Replacements in a minibinder against an archaeal Mut7-C RNAse domain protein

The binder covers a mixed surface of helices, loops and strands on a Mut7-C RNAse domain-containing protein from a Thermoprotei archaeon. This surface combines lysine and arginine side chains, exposed backbone and aromatic rings. All structures and effects described here are computational predictions, and none has been confirmed by experiment.

Target sequence: MTYDFIVDSMLGKTAKWLRVLGYSVYYDADSEDSYLIDLAKKHGAELITRDKKLFHKALKEGVRAVLITGISNREILKELKSELNIRLFIDIDKTRCPKCNGLLRKMPRDQVKERVPLGVWESYDIFFVCGECGAVYWMGKHFKSMKKILDSIRGD

Starting binder, 78 residues: GYRERYAEIRTKEEAFEVVEVLVELEKKDLESGYDIERFFLKALKKASPEVRQAFLDELERKSGDSEIHQEFWNELYN

Predicted starting complex, target first:
């Protein structure tokens, strides 16, 4: 397993978004700067950071890096599109677990009963389960909200 | 601030207040919201099962089928 991106601890929402977009992403809220740079070297990954000191250190050590300045998720995704040409659409067959970066698999509705809120189970027929952490996902209202944000960036 | 006020979430009323904060936070769509969400998650993991369940029920009621509901379900699900 190889990471596409190493994301600093300040950018947890960004890490989740990139995983939803299908990228393999390292994120740990407790990680140290030297470890992130070493990991980026090991995987040939791009480092994404809000920390100017880490950004400059990465560049000095030959690690590709992007310095994020946006505040909203939309602004940050727009920066990443500009800097890295990230995809701005969700392919559900390639989405990674936003929680742990694991691979998702489609799960029949009957196999997820009691693993999701009852109202959700009654409302949806298709579920996705992470093989690594067991998290369960469905394509609800939030999926439409994410698509709207991505569409708005493409319309710029 | 909220870190001192909600370092422990001991009652259903406190859980409901946290739901209100999280719902308003989600509307802002800010990257920095993640740190606040993580703080509340840590506090909820230490809360009684009854308080956690009250939180999840209220979050579902207030935010419905939202990202924050799905995230907190997956983090607090047993």
């Amino acid at each position: 397993m190889t990471y596409d991106f190493i994301v600093d601890s300040m950018l947890g929402k960004t890490a989740k978004w990139l995983r939803v977009l299908g990228y393999s992403v390292y994120y740990d809220a407790d990680s140290e700067d030297s470890y992130l740079i070493d990991l980026a070297k090991k995987h040939g990954a791009e480092l994404i950071t809000r920390d100017k000191k880490l950004f400059h250190k990465a560049l000095k050590e030959g690690v590709r890096a992007v310095l994020i300045t946006g505040i909203s998720n939309r602004e940050i995704l727009k920066e990443l599109k500009s800097e890295l040409n990230i995809r701005l659409f969700i392919d559900i067959d390639k989405t990674r677990c936003p929680k742990c970066n694991g691979l998702l698999r489609k799960m029949p509705r009957d196999q997820v009963k009691e693993r999701v809120p009852l109202g959700v189970w009654e409302s949806y027929d298709i579920f996705f389960v992470c093989g690594e952490c067991g998290a369960v996902y469905w394509m609800g209202k939030h999926f439409k909200s994410m698509k709207k944000i991505l569409d708005s960036i493409r319309g710029d | 601030g909220y870190r001192e006020r909600y370092a422990e979430i001991r009652t259903k009323e406190e859980a409901f207040e946290v739901v209100e904060v999280l719902v308003e936070l989600e509307k802002k769509d800010l990257e920095s919201g993640y740190d606040i969400e993580r703080f509340f998650l840590k506090a909820l993991k230490k809360a009684s099962p009854e308080v956690r369940q009250a939180f999840l029920d209220e979050l579902e009621r207030k935010s419905g089928d939202s990202e924050i509901h799905q995230e907190f379900w997956n983090e607090l699900y047993n």

Each mutant is built on the baseline, the best design up to that point, and compared with it. Replacements are always in the binder, and the residues it contacts belong to the target.

The first mutant changes aspartate 29 to asparagine, glutamate 31 to arginine, glutamate 67 to tyrosine and tryptophan 73 to phenylalanine. Asp29 hydrogen-bonds to target Asn73, Glu31 to the target backbone from Gly12 to Thr14, Glu67 rests on His142, and Trp73 lies along target residues Arg115 to Pro117. The mutant ranks far worse, with no reliable placement on the target. Arginine cannot accept hydrogen bonds as glutamate does, a plausible cause, although any of the replacements may contribute.

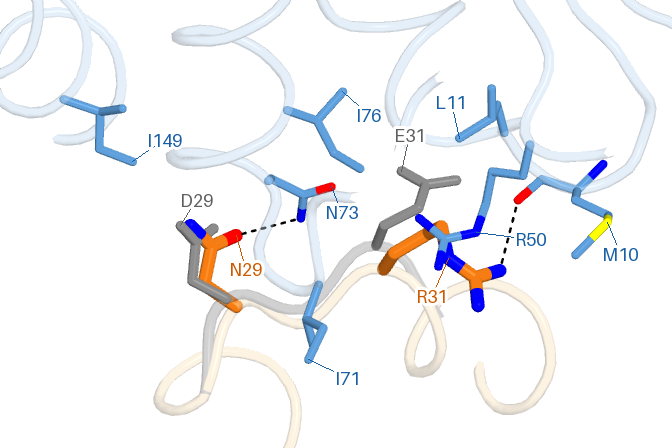
Glutamate 31 to arginine and aspartate 29 to asparagine near target Leu11, Arg50 and Asn73, with old side chains gray, new ones orange and target residues blue. Throughout, dashed lines are the polar contacts of just the one model drawn; the text goes by what most predictions agree on, which may be fewer bonds.

Next come isoleucine 68 to leucine and histidine 69 to methionine. Ile68 has no lasting target contact, while His69 packs against Pro117. Computed binding goes up, and this mutant becomes the baseline. Leu68 remains out of contact and Met69 still meets Pro117. A flexible nonpolar side chain may suit the proline ring, but the contacts do not clearly explain the gain.

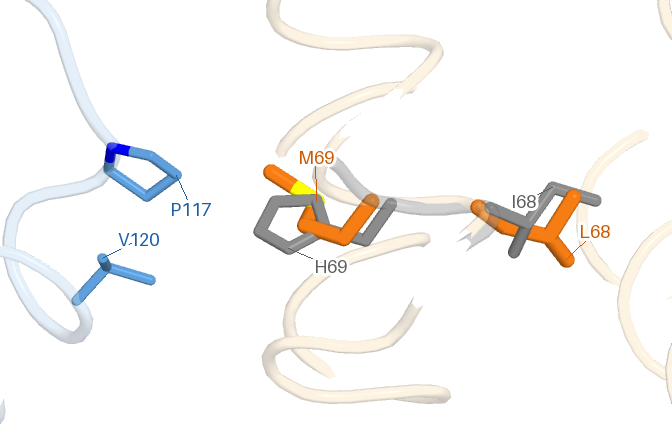
Histidine 69 to methionine and isoleucine 68 to leucine, with target Pro117 and Val120.

Another mutant changes glutamates 31, 37 and 60 to lysine and serine 66 to arginine. Glu31 binds the target backbone, Glu37 forms a salt bridge with Lys13, and Glu60 and Ser66 only graze the target. It is a far poorer predicted binder, and no dependable complex emerges. Added positive charge probably clashes with this lysine-bearing surface.

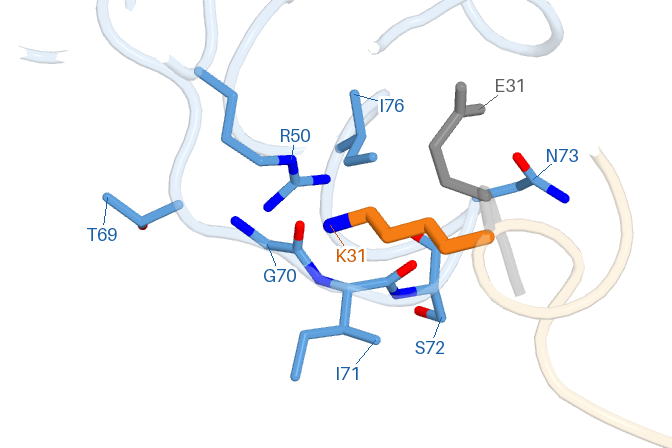
Glutamate 31 to lysine, overlaid on the baseline's pose, near target Arg50, Ile71 and Asn73.

Glutamate 37 to aspartate is paired with glutamate 60 to leucine. The former residue pairs with target Lys13, and the latter brushes Pro117 and Gly119. The ranking is essentially unchanged, so the baseline stays. Asp37 scarcely reaches Lys13 and Leu60 only skims Pro117 and Val120, suggesting that this salt bridge is not decisive by itself.

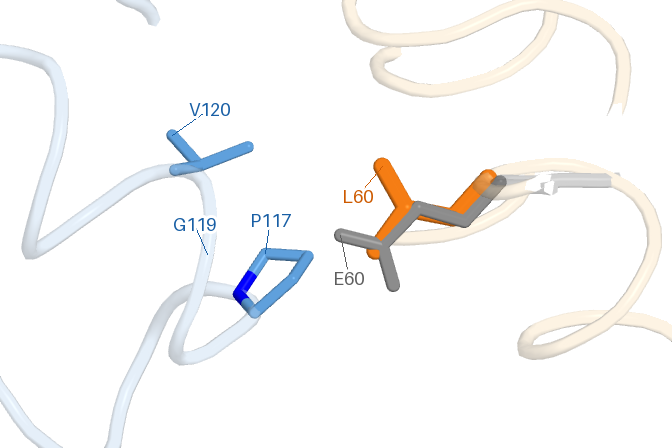
Glutamate 60 to leucine beside target Pro117, Gly119 and Val120.

Glutamate 60 to tyrosine is then combined with glutamate 71 to tryptophan. Glu60 sits at the edge of the interface, while Glu71 has a salt bridge to target Lys16. This mutant ranks better and both replacements are carried forward. Tyr60 lightly touches Gly119 and Val120, Trp71 finds no stable partner, and binder Asp65 gains packing and a hydrogen bond with target Trp138. The tyrosine may help settle the nearby binder loop, though its effect is not isolated.

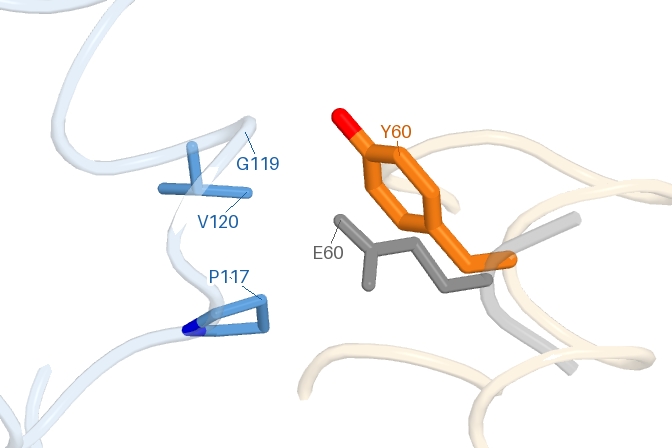
Glutamate 60 to tyrosine beside target Pro117, Gly119 and Val120.

The next replacements are aspartate 29 to tyrosine and glutamine 70 to phenylalanine. Asp29 hydrogen-bonds to target Asn73, and Gln70 lies against Tyr137 and Trp138 while hydrogen-bonding to His142. Computed binding goes down sharply. Tyr29 makes only glancing contact, and Phe70 keeps the packing without the hydrogen bond. Both sites seem to depend on polar pairing that these rings do not reproduce.

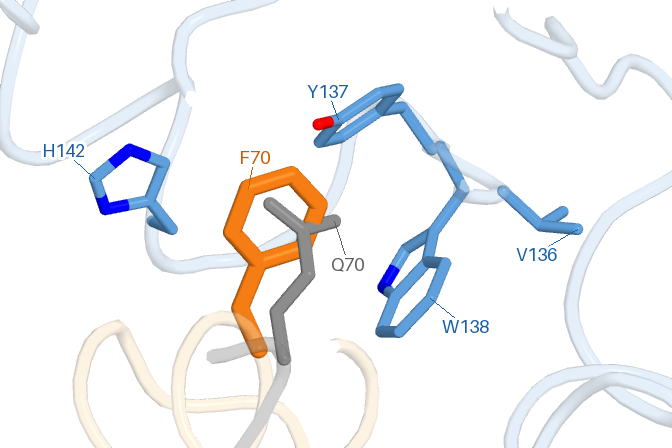
Glutamine 70 to phenylalanine among target Val136, Tyr137, Trp138 and His142.

Glutamate 31 to aspartate comes with glutamate 67 to arginine. Glu31 binds the target backbone at Lys13 and Thr14, and in this baseline Glu67 pairs with Lys16. The result is a poorer predicted binder. Asp31 keeps most of the hydrogen bonds and gains a salt bridge to Arg50, but no longer packs against Lys13. Arg67 brings its positive charge close to that lysine, so repulsion, the shorter acid or both may be responsible.

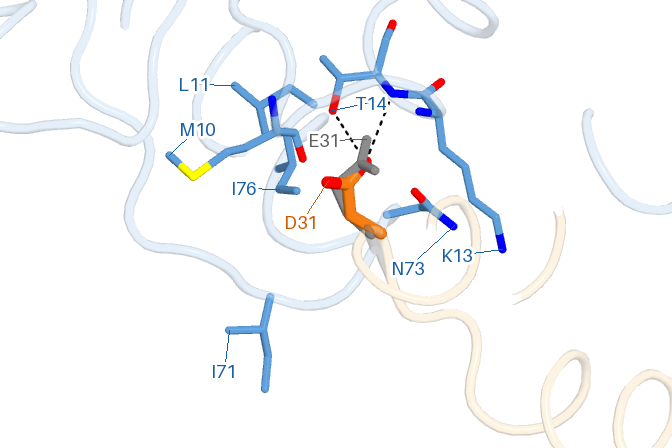
Glutamate 31 to aspartate near target Leu11, Lys13, Thr14 and Ile71.

A further mutant changes tyrosine 34 to methionine and arginine 38 to lysine. Tyr34 covers target Gly12 and Lys13, whereas Arg38 just reaches Tyr27 and Ala29. It ranks worse. Met34 nonetheless packs against Gly12, Lys13 and Lys16, and Lys38 hydrogen-bonds to Tyr27. The contacts offer no clear reason, though a flat ring may fit over the glycine better than a flexible chain.

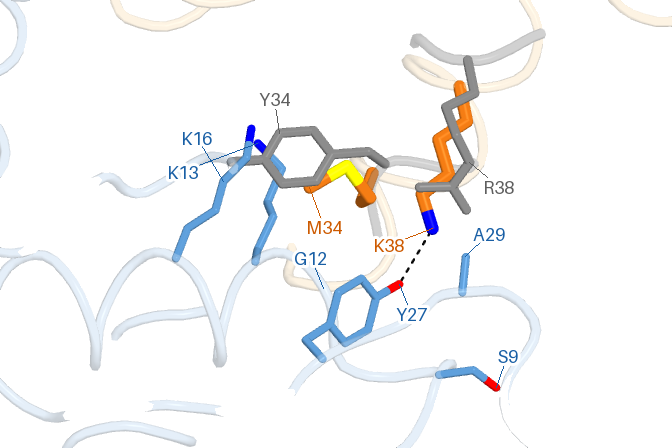
Tyrosine 34 to methionine and arginine 38 to lysine, with target Gly12, Lys13, Lys16 and Tyr27.

Valine 18 to alanine, valine 23 to leucine, glutamate 37 to aspartate and tryptophan 71 to glutamate are tested together. Of the old residues only Glu37 holds a steady target contact, its salt bridge to Lys13. This is a better predicted binder, and it becomes the baseline with all four replacements. Ala18 and Leu23 stay off the target, Asp37 keeps the bridge, and the restored Glu71 pairs with Lys16. Binder Glu26 now also reaches Lys13. Better charge pairing is a reasonable explanation, but changes within the binder's fold could matter too.

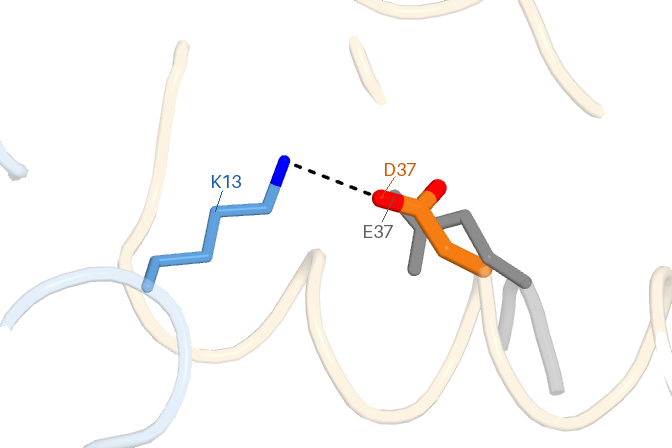
Glutamate 37 to aspartate next to target Lys13.

Glutamate 26 to tryptophan is joined by aspartate 65 to methionine. Glu26 pairs with target Lys13, while Asp65 hydrogen-bonds to Tyr124, Trp138 and the backbone of Lys141. The mutant ranks far worse. Trp26 merely leans on Lys13, and Met65 shifts toward Val120 and Ser123, giving up the aspartate's hydrogen bonds. Nonpolar contact apparently fails to compensate for the lost polar interactions.

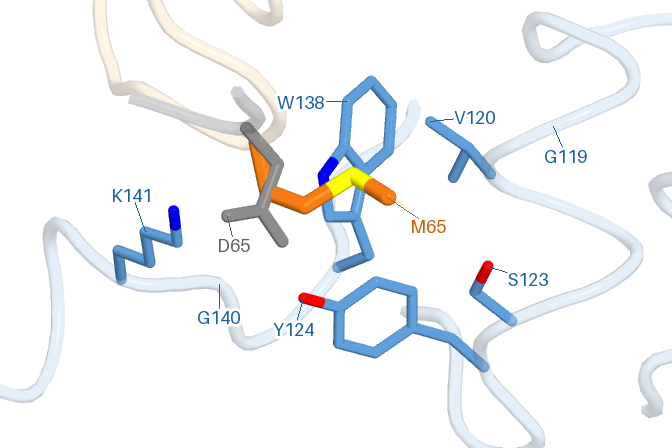
Aspartate 65 to methionine near target Val120, Ser123, Tyr124, Trp138 and Lys141.

The following mutant changes glutamate 26 to glycine, leucine 30 to phenylalanine, tyrosine 60 to glycine and asparagine 74 to phenylalanine. In order, the old residues contact target Lys13, Ile71 and Ser72, Gly119 and Val120, and Ala135 and Val136. Computed binding goes down steeply, and the binder's position becomes uncertain. Glycines may weaken the helices and the rings may crowd the interface, but these effects cannot be separated.

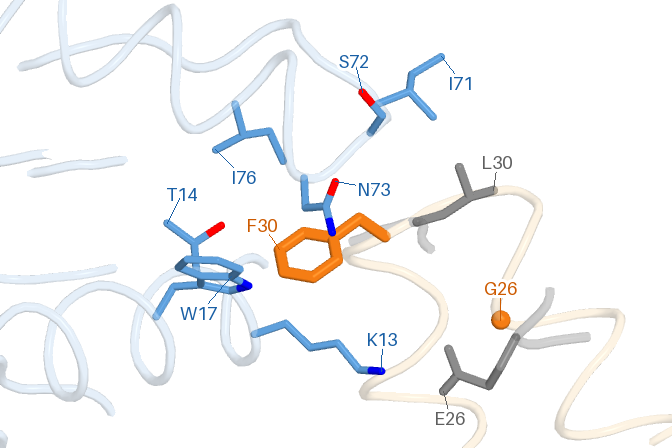
Leucine 30 to phenylalanine and glutamate 26 to glycine near target Lys13, Ile71 and Ser72.

Glutamine 70 to isoleucine accompanies asparagine 74 to threonine. The two amides hydrogen-bond to the target backbone at Trp138 and Val136 respectively, and Gln70 also bonds to His142. The pair ranks worse. Ile70 and Thr74 preserve the packing, and Thr74 gains a backbone hydrogen bond to Lys99, but the original bonds disappear. Amides probably suit this exposed backbone because they can both donate and accept.

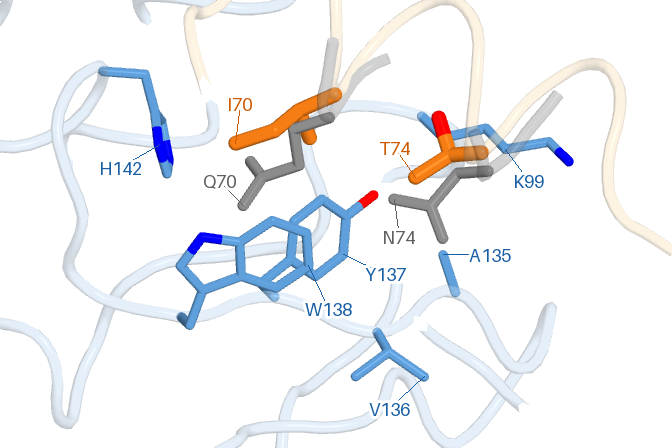
Glutamine 70 to isoleucine and asparagine 74 to threonine along target Ala135 to Trp138, with Lys99 and His142.

Glutamate 26 to lysine is tested with tryptophan 73 to isoleucine. Glu26 pairs with target Lys13, and Trp73 spans Arg115 to Pro117, hydrogen-bonding to the Arg115 backbone. A far poorer predicted binder results. Lys26 leaves the interface, Ile73 touches only Pro117 and Trp138, and binder Asp37 and Glu71 lose their salt bridges. The charge reversal and the loss of the broad indole ring are both likely costs.

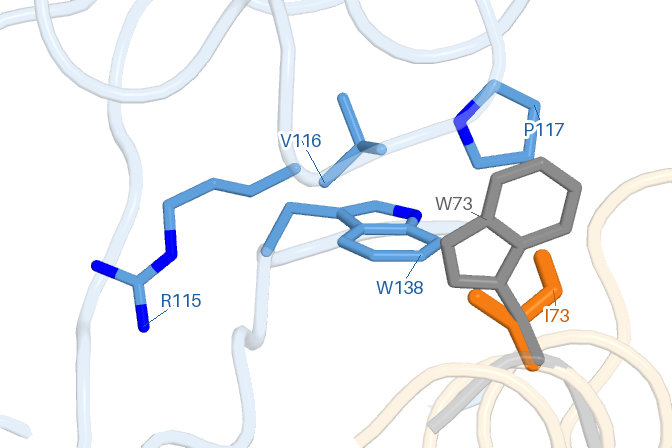
Tryptophan 73 to isoleucine beside target Arg115, Val116, Pro117 and Trp138.

Aspartate 65 to tyrosine is combined with glutamate 71 to aspartate. Asp65 bonds to target Tyr124, Trp138 and Lys141, and Glu71 pairs with Lys16. Computed binding goes down. Asp71 retains its salt bridge, while Tyr65 spreads toward Gly119 and Val120 and loses the bonds to Tyr124 and Lys141. Position 65 is the likelier cause, as the ring seems too bulky for the aspartate's site.

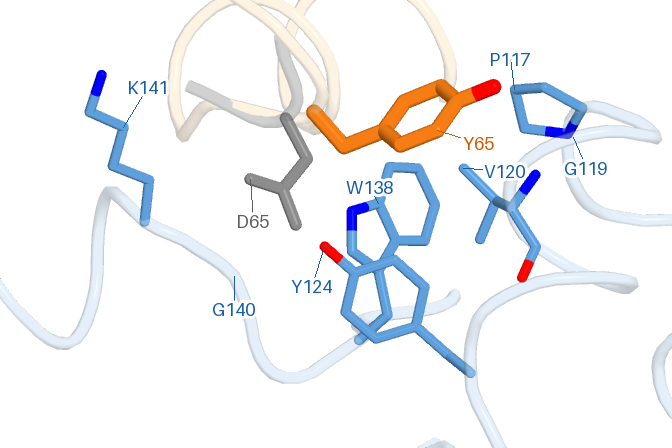
Aspartate 65 to tyrosine near target Gly119, Val120, Tyr124, Trp138 and Lys141.

Another pair is tyrosine 34 to phenylalanine and glutamate 67 to alanine. Tyr34 packs against target Gly12, Lys13, Lys16 and Tyr27, and Glu67 against His142. The mutant ranks about level with the baseline, which is kept. Phe34 reproduces the packing, while Ala67 hardly reaches His142. Both the tyrosine hydroxyl and the acid at position 67 appear dispensable.

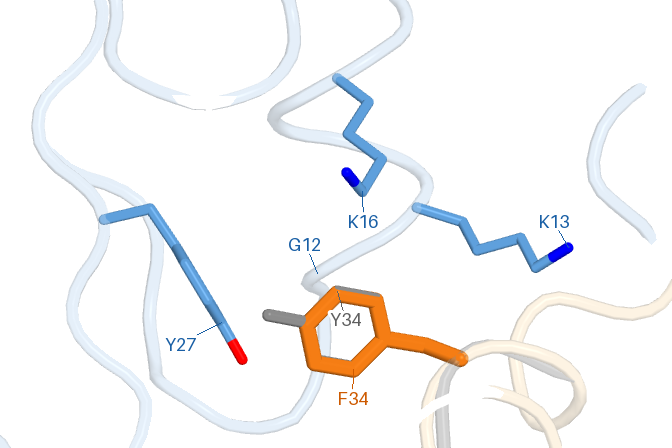
Tyrosine 34 to phenylalanine against target Gly12, Lys13, Lys16 and Tyr27.

Tyrosine 34 to isoleucine, aspartate 37 to asparagine, serine 63 to valine and aspartate 65 to tyrosine are then introduced together. Tyr34 and Asp37 both engage target Lys13, while Ser63 and Asp65 both hydrogen-bond to Lys141. This design ranks far worse. Ile34 retains only Gly12 and Lys16, Asn37 loses the salt bridge, Val63 detaches, and Tyr65 again moves toward Val120. Weakening two regions at once probably explains the large drop.

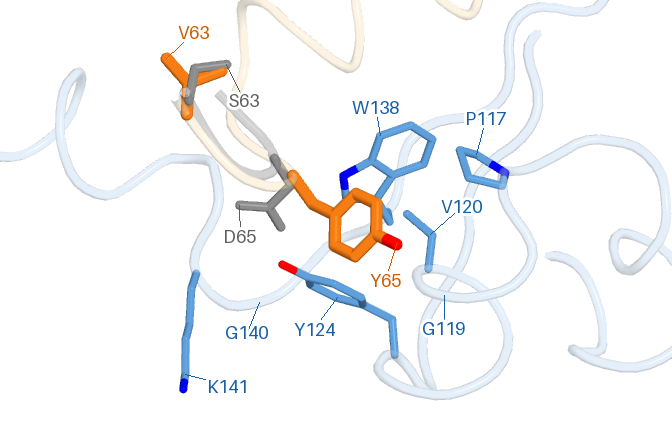
Aspartate 65 to tyrosine and serine 63 to valine near target Val120, Tyr124, Trp138 and Lys141.

The best design overall is the baseline carrying Ala18, Leu23, Asp37, Tyr60, Leu68 and Met69, with position 71 back at glutamate. It ranks far better than the start, and its interface is predicted with confidence.

Final sequence: GYRERYAEIRTKEEAFEAVEVLLELEKKDLESGYDIDRFFLKALKKASPEVRQAFLDELYRKSGDSELMQEFWNELYN

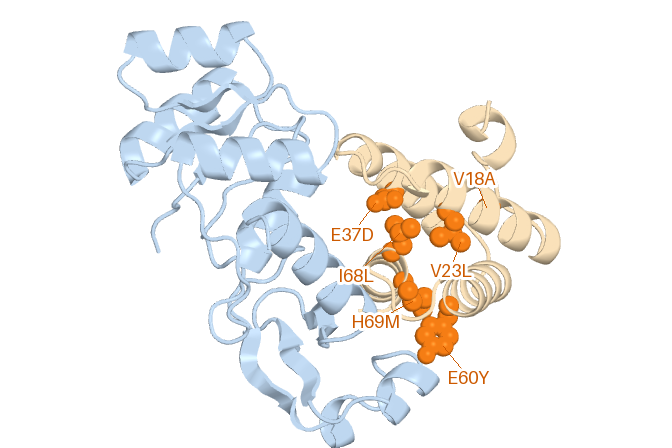
The final complex, with the target pale blue, the binder pale orange and side chains that differ from the start as orange spheres.

The predictions favor acidic binder residues facing the target's lysines: positions 26 and 37 toward Lys13, 75 toward Lys99 and, less critically, 71 toward Lys16. They also favor precise polar partners, with binder Asp29 at target Asn73, Glu31 at the Gly12 to Thr14 backbone, Asp65 among Tyr124, Trp138 and Lys141, and the amides Gln70 and Asn74 along Val136 to Trp138.

Packing appears best served by tyrosine or phenylalanine at binder position 34, tryptophan at 73 over target Arg115 to Pro117, and possibly tyrosine at 60 beside Gly119 and Val120. The predictions argue against positive charge near target Lys13 and against greasy or bulky replacements for the hydrogen-bonding residues, especially Asp65 and Gln70. Because every mutant combines replacements, these preferences remain inferences about individual positions.